# Designing a minibinder for an MTH1187 family thiamine-binding protein from Methanosarcinales

Target sequence: MANNIITAEIQIAVLGEDNDSLSGYISSAVKALEKMNIQYQVTPMGTAIQADSIDKILDACKTAHQAILDLGVNRILTNITIDHRIKGSKEMNDKVQSVLSKL

Starting binder: MSKKGMIRDLKALLAMYESNVARYGSAAEVMVDAFADTLREYHKPLGIPESEVDEVEKELNRAQSKGDYAKAIRLKQALLARLS

The structures and binding effects described here come from prediction, not from measurement.

## M16->N

Q: Binder M16, in helix 1, rests against target Q11, I12, A13, L77 and N79. What does asparagine do here?

A: Predicted binding is weaker than for the starting design. N16 only hydrogen-bonds to target N79, which probably cannot repay the loss of methionine's broad nonpolar contact.

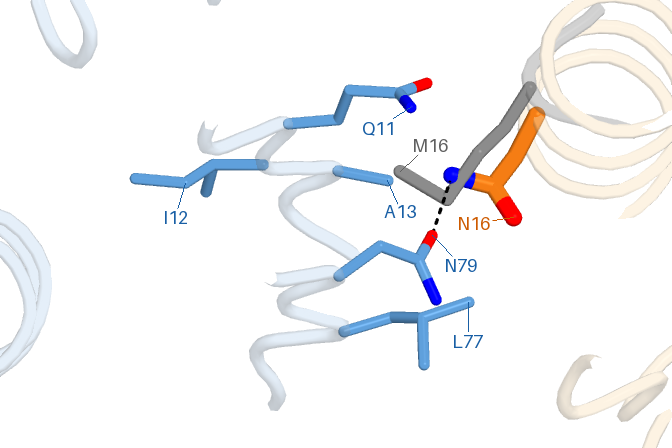
M16->N near target Q11, L77 and N79, with the old side chain gray, the new one orange and target residues blue. These views use one predicted model apiece and draw its polar contacts as dashes; the text goes by what most predictions agree on, which may be fewer bonds.

## R8->I + D9->E + L13->N

Q: In binder helix 1, R8 grazes the target's E17–D20 loop, D9 and L13 touch target L15, and D9 hydrogen-bonds to the target's G16 backbone. What if all three change?

A: The design ranks far below the start. With no reliable pose, the contacts cannot single out a cause.

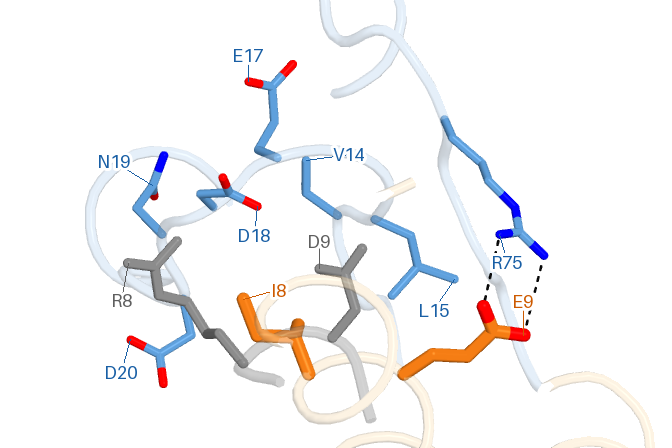
R8->I and D9->E near target L15 and E17–D20.

## D9->E

Q: Alone, this replacement keeps the charge but lengthens the binder side chain that meets target L15 and G16. Does one carbon matter?

A: Predicted binding is much weaker, and the binder's placement becomes uncertain. The backbone hydrogen bond may require aspartate's exact reach.

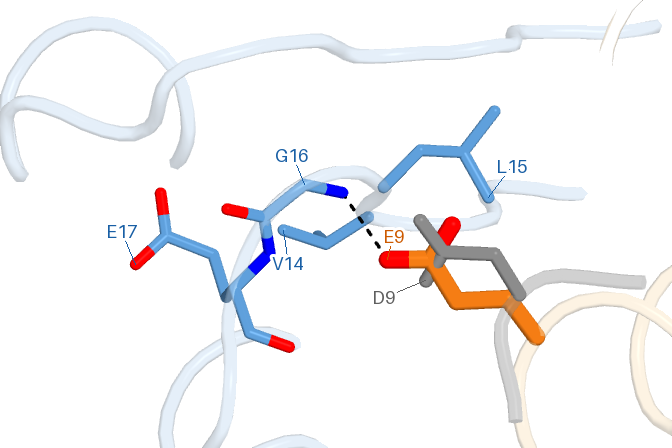
D9->E beside target L15 and G16.

## A34->Y

Q: Binder A34, in helix 2, brushes target R75 and L77. What comes of a large ring here?

A: The design scores level with the start, which stays in place. Y34 leans on target L77, so there seems to be room but little reward.

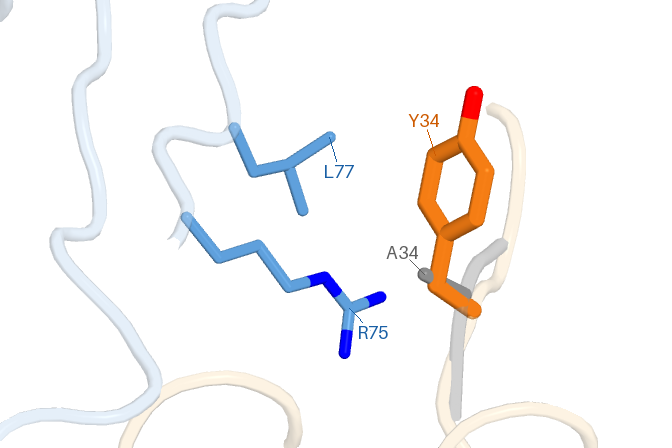
A34->Y beside target R75 and L77.

## Y24->F

Q: Binder Y24, in helix 1, lies against target T81. What happens without its hydroxyl?

A: The ranking hardly moves, and the replacement is not kept. F24 still meets target T81, and binder V32 now touches target L77. The hydroxyl appears dispensable in this design.

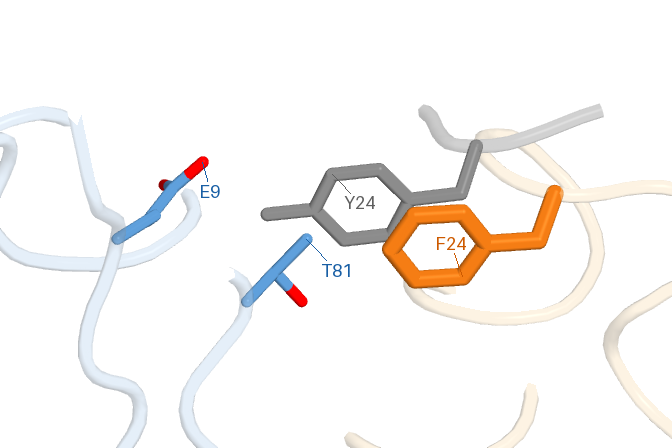
Y24->F near target E9 and T81.

## D9->E + M16->F + R23->H

Q: Binder D9 holds target L15 and G16, M16 covers the target patch around A13 and L77, and R23 touches target M45 and forms a salt bridge with target E9. How does replacing these three fare?

A: It underperforms the start badly in silico, without a dependable pose. D9->E does that alone, so the other replacements cannot be judged.

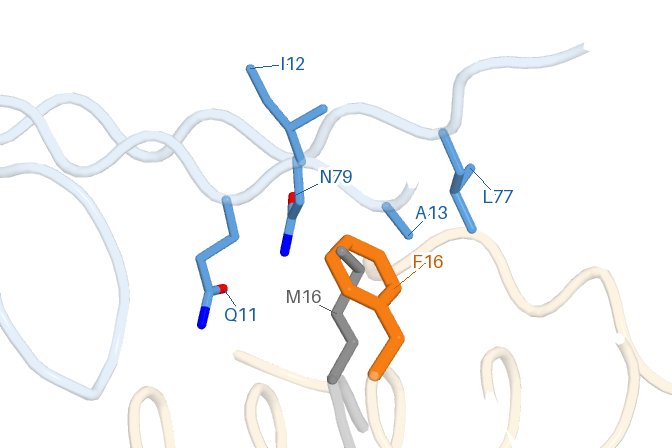
M16->F near target Q11, A13 and L77.

## D9->W

Q: Can a large aromatic take over from binder D9 against target L15 and G16?

A: This design scores far below the start, and its pose is unresolved. Tryptophan is bulky and cannot accept a hydrogen bond as aspartate does, and either could matter.

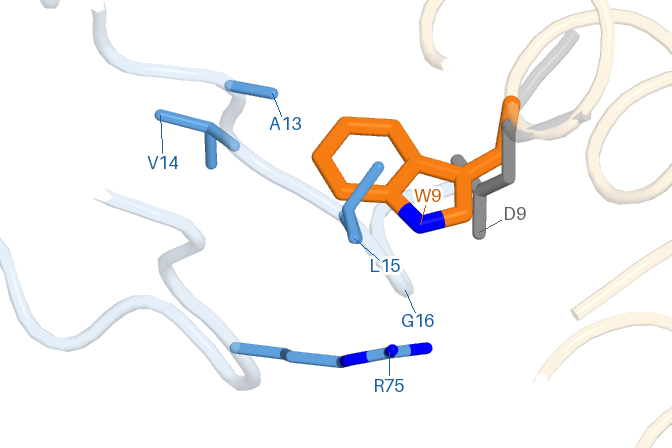
D9->W near target L15 and G16, with the variant laid onto the earlier design's pose.

## D9->R

Q: Binder D9 meets target L15 and G16, just before the acidic E17 and D18. What about a positive charge?

A: Predicted binding is again much weaker, with no trustworthy pose. Since glutamate also loses, local geometry probably counts for more than charge alone.

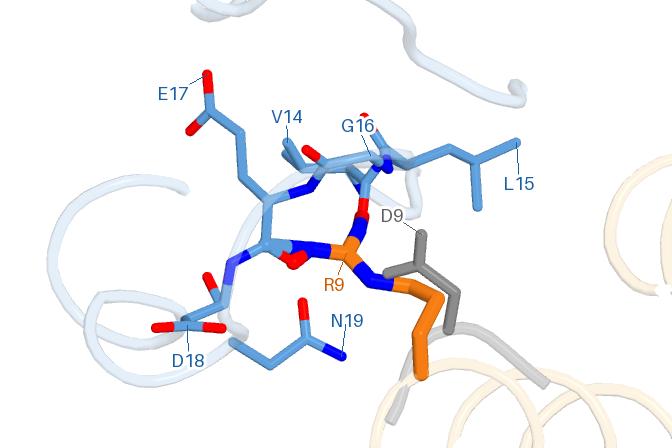
D9->R beside target V14–N19.

## D9->G + Y24->N + T38->V

Q: Binder D9 bonds to target G16, Y24 touches target T81, and T38 in helix 2 hydrogen-bonds to target R75. What follows from changing them together?

A: The design ranks lower than the start, and its docking is uncertain. Glycine and valine cannot make those side-chain hydrogen bonds, though no single loss is isolated.

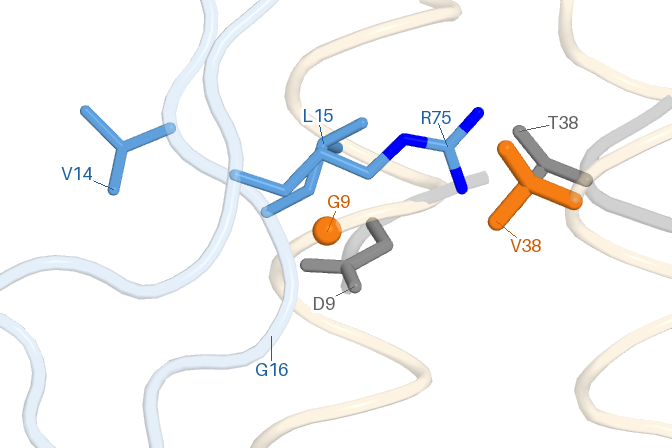
D9->G and T38->V near target G16 and R75.

## L13->H + M16->Q + Y24->F

Q: Binder L13 touches target L15, M16 spans the target strands carrying A13 and L77, and Y24 meets target T81. How does this set compare?

A: It falls far below the start in silico, with no convincing pose. Y24->F is neutral alone, so suspicion falls on the more polar residues at 13 and 16.

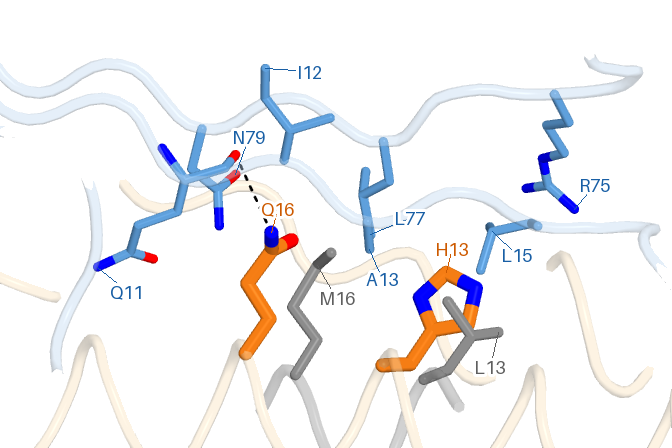
M16->Q and L13->H near target A13, L15 and L77.

## M1->L + S2->V + R8->I

Q: In the binder's opening loop, M1 touches target G16 and S2 hydrogen-bonds to target D18, while R8 skims target E17–D20. What do three branched nonpolar residues do?

A: Predicted binding is far weaker, and no clear pose emerges. Greasy side chains plausibly suit this acidic loop poorly, but their individual effects are unknown.

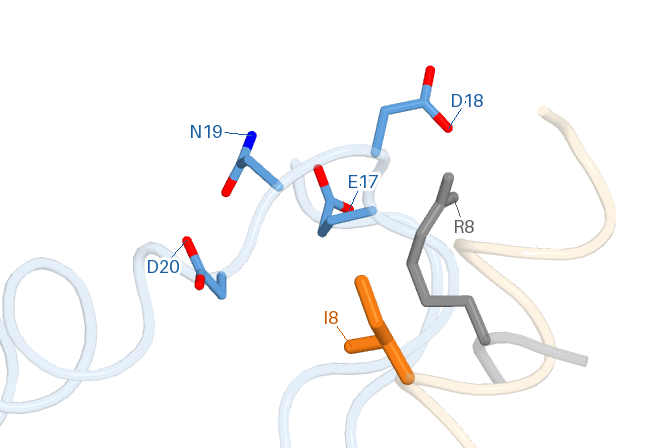
R8->I beside target E17–D20.

## L13->F + N20->R

Q: In helix 1, binder L13 contacts target L15 and binder N20 hydrogen-bonds to target Q11. What happens when both grow?

A: The design scores well below the start and cannot be placed reliably. Crowding is possible, but there are no contacts to confirm it.

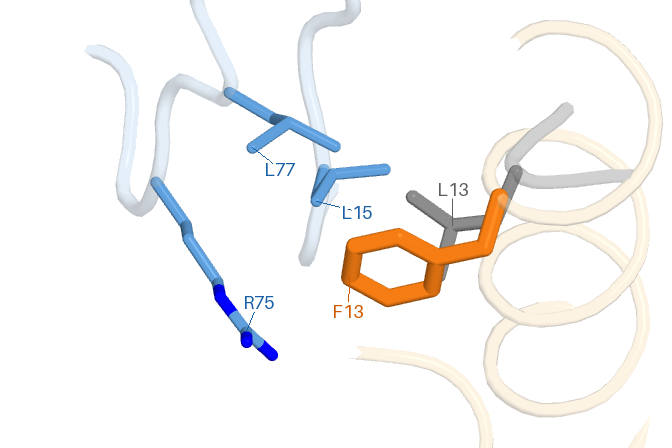
L13->F near target L15, R75 and L77.

## S19->D + M31->L

Q: Binder S19, in helix 1, hydrogen-bonds to target Q11 and touches target M45, while M31 in helix 2 has no lasting target contact. How does this pair of replacements do?

A: It outperforms the start in silico and becomes the best design so far. Binder D19 keeps serine's contacts, and L31 grazes target L77 and N79. Binder N20 gains a hydrogen bond to target N79, and binder M1 meets target E17. The helices may sit more snugly, though neither replacement can claim the credit alone.

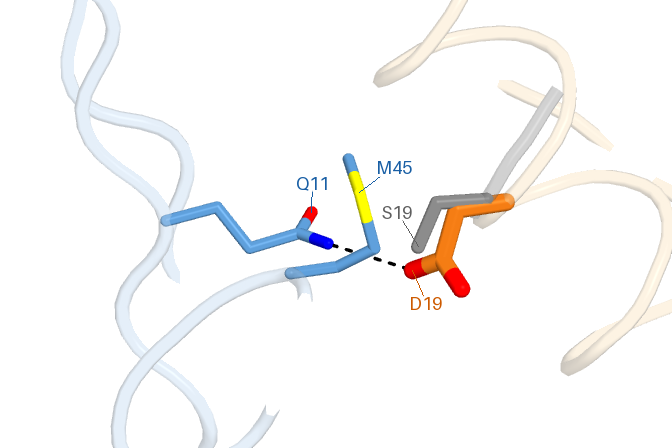
S19->D beside target Q11 and M45.

## R23->K

Q: Binder R23, in helix 1, forms a salt bridge with target E9. Does it matter which base supplies the charge?

A: Lysine ranks higher than the best design so far and is carried forward. The bridge persists, and binder Y24 gains a hydrogen bond to target E9, although binder D19 now sits near that like charge. The slimmer lysine may let this cluster settle differently.

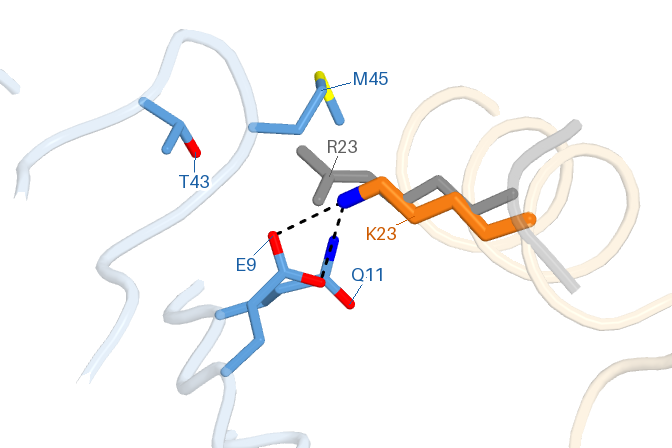
R23->K near target E9, Q11 and M45.

## G5->A + M6->R + A12->Q

Q: In binder helix 1, G5 just reaches target D18, while M6 and A12 make no consistent target contact. What does changing them achieve?

A: Predicted binding is stronger, making this the best design so far. Q12 rests on target A13 and hydrogen-bonds to the target's V14 backbone. A5 brushes target E17 and D18, and R6 stays unengaged. Binder R8 gains contact with target L22 and a hydrogen bond to the target's D20 backbone. These additions, and alanine's preference for helices, may all contribute.

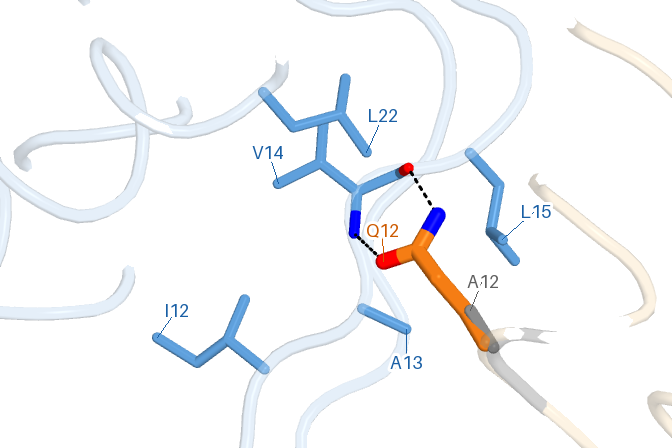
A12->Q near target A13, V14 and L22.

## S2->Y + R8->H

Q: Binder S2 hydrogen-bonds to target D18, and R8 now bonds to the backbone of target E17, N19 and D20 while touching L22. How do two rings compare?

A: They score below the best design so far. Y2 merely rests on target D18, and H8 on target D20. Binder M1 leaves target G16, while M16 regains target I12. The lost hydrogen bonds probably explain the decline.

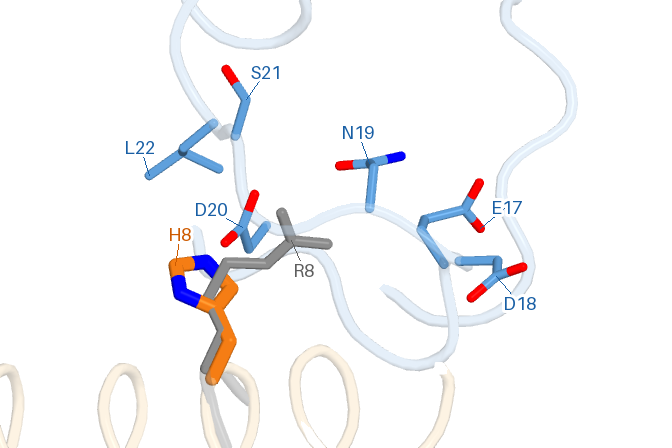
R8->H beside target E17–L22.

## Q12->I + K23->R

Q: Binder Q12 touches target A13 and bonds to the target's V14 backbone, while K23 pairs with target E9. What results from isoleucine at 12 and a return to arginine at 23?

A: The design underperforms the best design so far in silico. I12 keeps the A13 contact but loses the hydrogen bond, and R23 keeps the salt bridge. Binder R8 trades its backbone bond to target D20 for a salt bridge, and binder D19 no longer crowds target E9. Arginine ranks below lysine in the earlier comparison, so isoleucine may not be solely responsible.

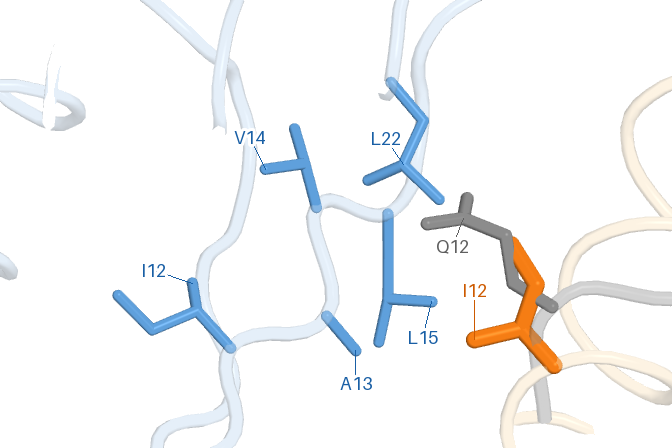
Q12->I near target A13 and V14.

## D9->F + A15->L + M16->T

Q: In binder helix 1, D9 holds target L15 and G16, A15 skims target M45, and M16 covers target Q11, A13, L77 and N79. What does this reshaping bring?

A: It ranks far below the best design so far, with no credible pose. Earlier losses implicate binder positions 9 and 16, and A15->L cannot be assessed.

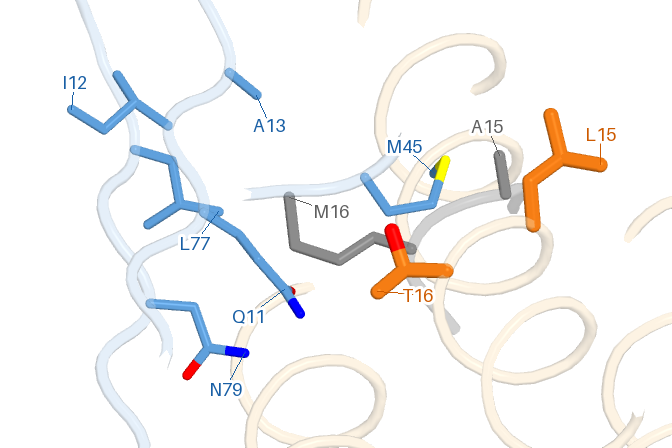
M16->T and A15->L near target A13, M45 and L77.

## R8->L

Q: Binder R8 touches target L22 and bonds to the backbone of target E17, N19 and D20. What does leucine alone do here?

A: Predicted binding is weaker than for the best design so far. L8 only grazes target D20. The loop seems to favor arginine's reach and multiple hydrogen-bond donors, which histidine and isoleucine also lack.

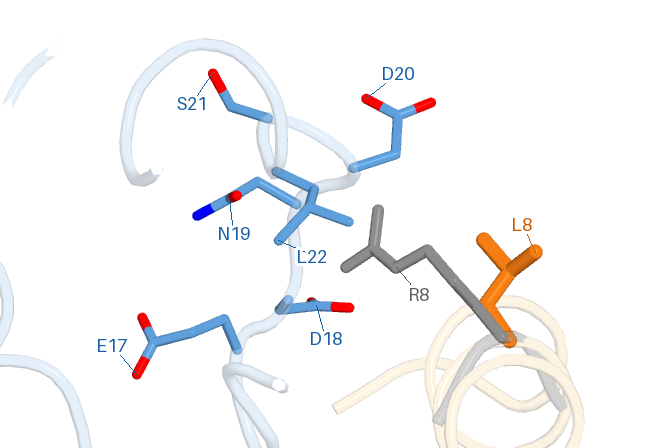
R8->L beside target E17–L22.

## What this target wants

The best design overall carries G5->A + M6->R + A12->Q + S19->D + R23->K + M31->L. It ranks far above the start, and its predicted interface is confident.

Final binder: MSKKARIRDLKQLLAMYEDNVAKYGSAAEVLVDAFADTLREYHKPLGIPESEVDEVEKELNRAQSKGDYAKAIRLKQALLARLS

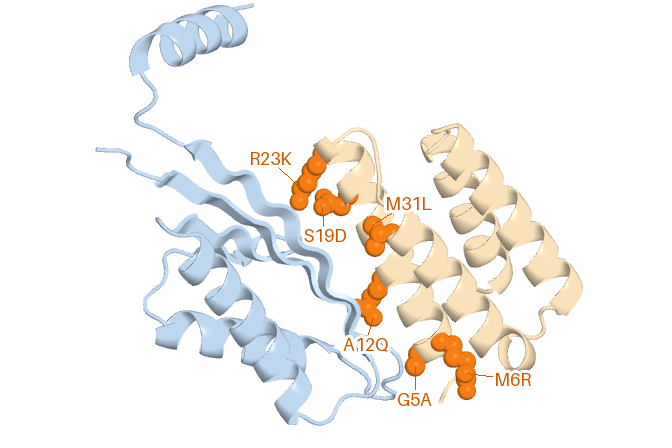
The final complex, with the target pale blue, the binder pale orange and side chains that differ from the start as orange spheres.

The predictions favor a binder whose first helix bonds to the target's backbone: aspartate at 9 for target G16, arginine at 8 for the target's E17–D20 loop, and probably glutamine at 12 for target V14. They also favor methionine at 16, lying across the target's strands, and lysine over arginine at 23, opposite target E9.

Other contacts in the model are supported less directly, because these positions change only in combination. Binder S2 bonds to target D18, binder D19 and N20 to target Q11, and binder T38 to target R75, while binder L13 and L31 give nonpolar contact with target L15 and L77, respectively.

The computed results argue most strongly against replacing binder D9, even with glutamate. They also discourage a short polar residue at 16 and nonpolar residues at 8.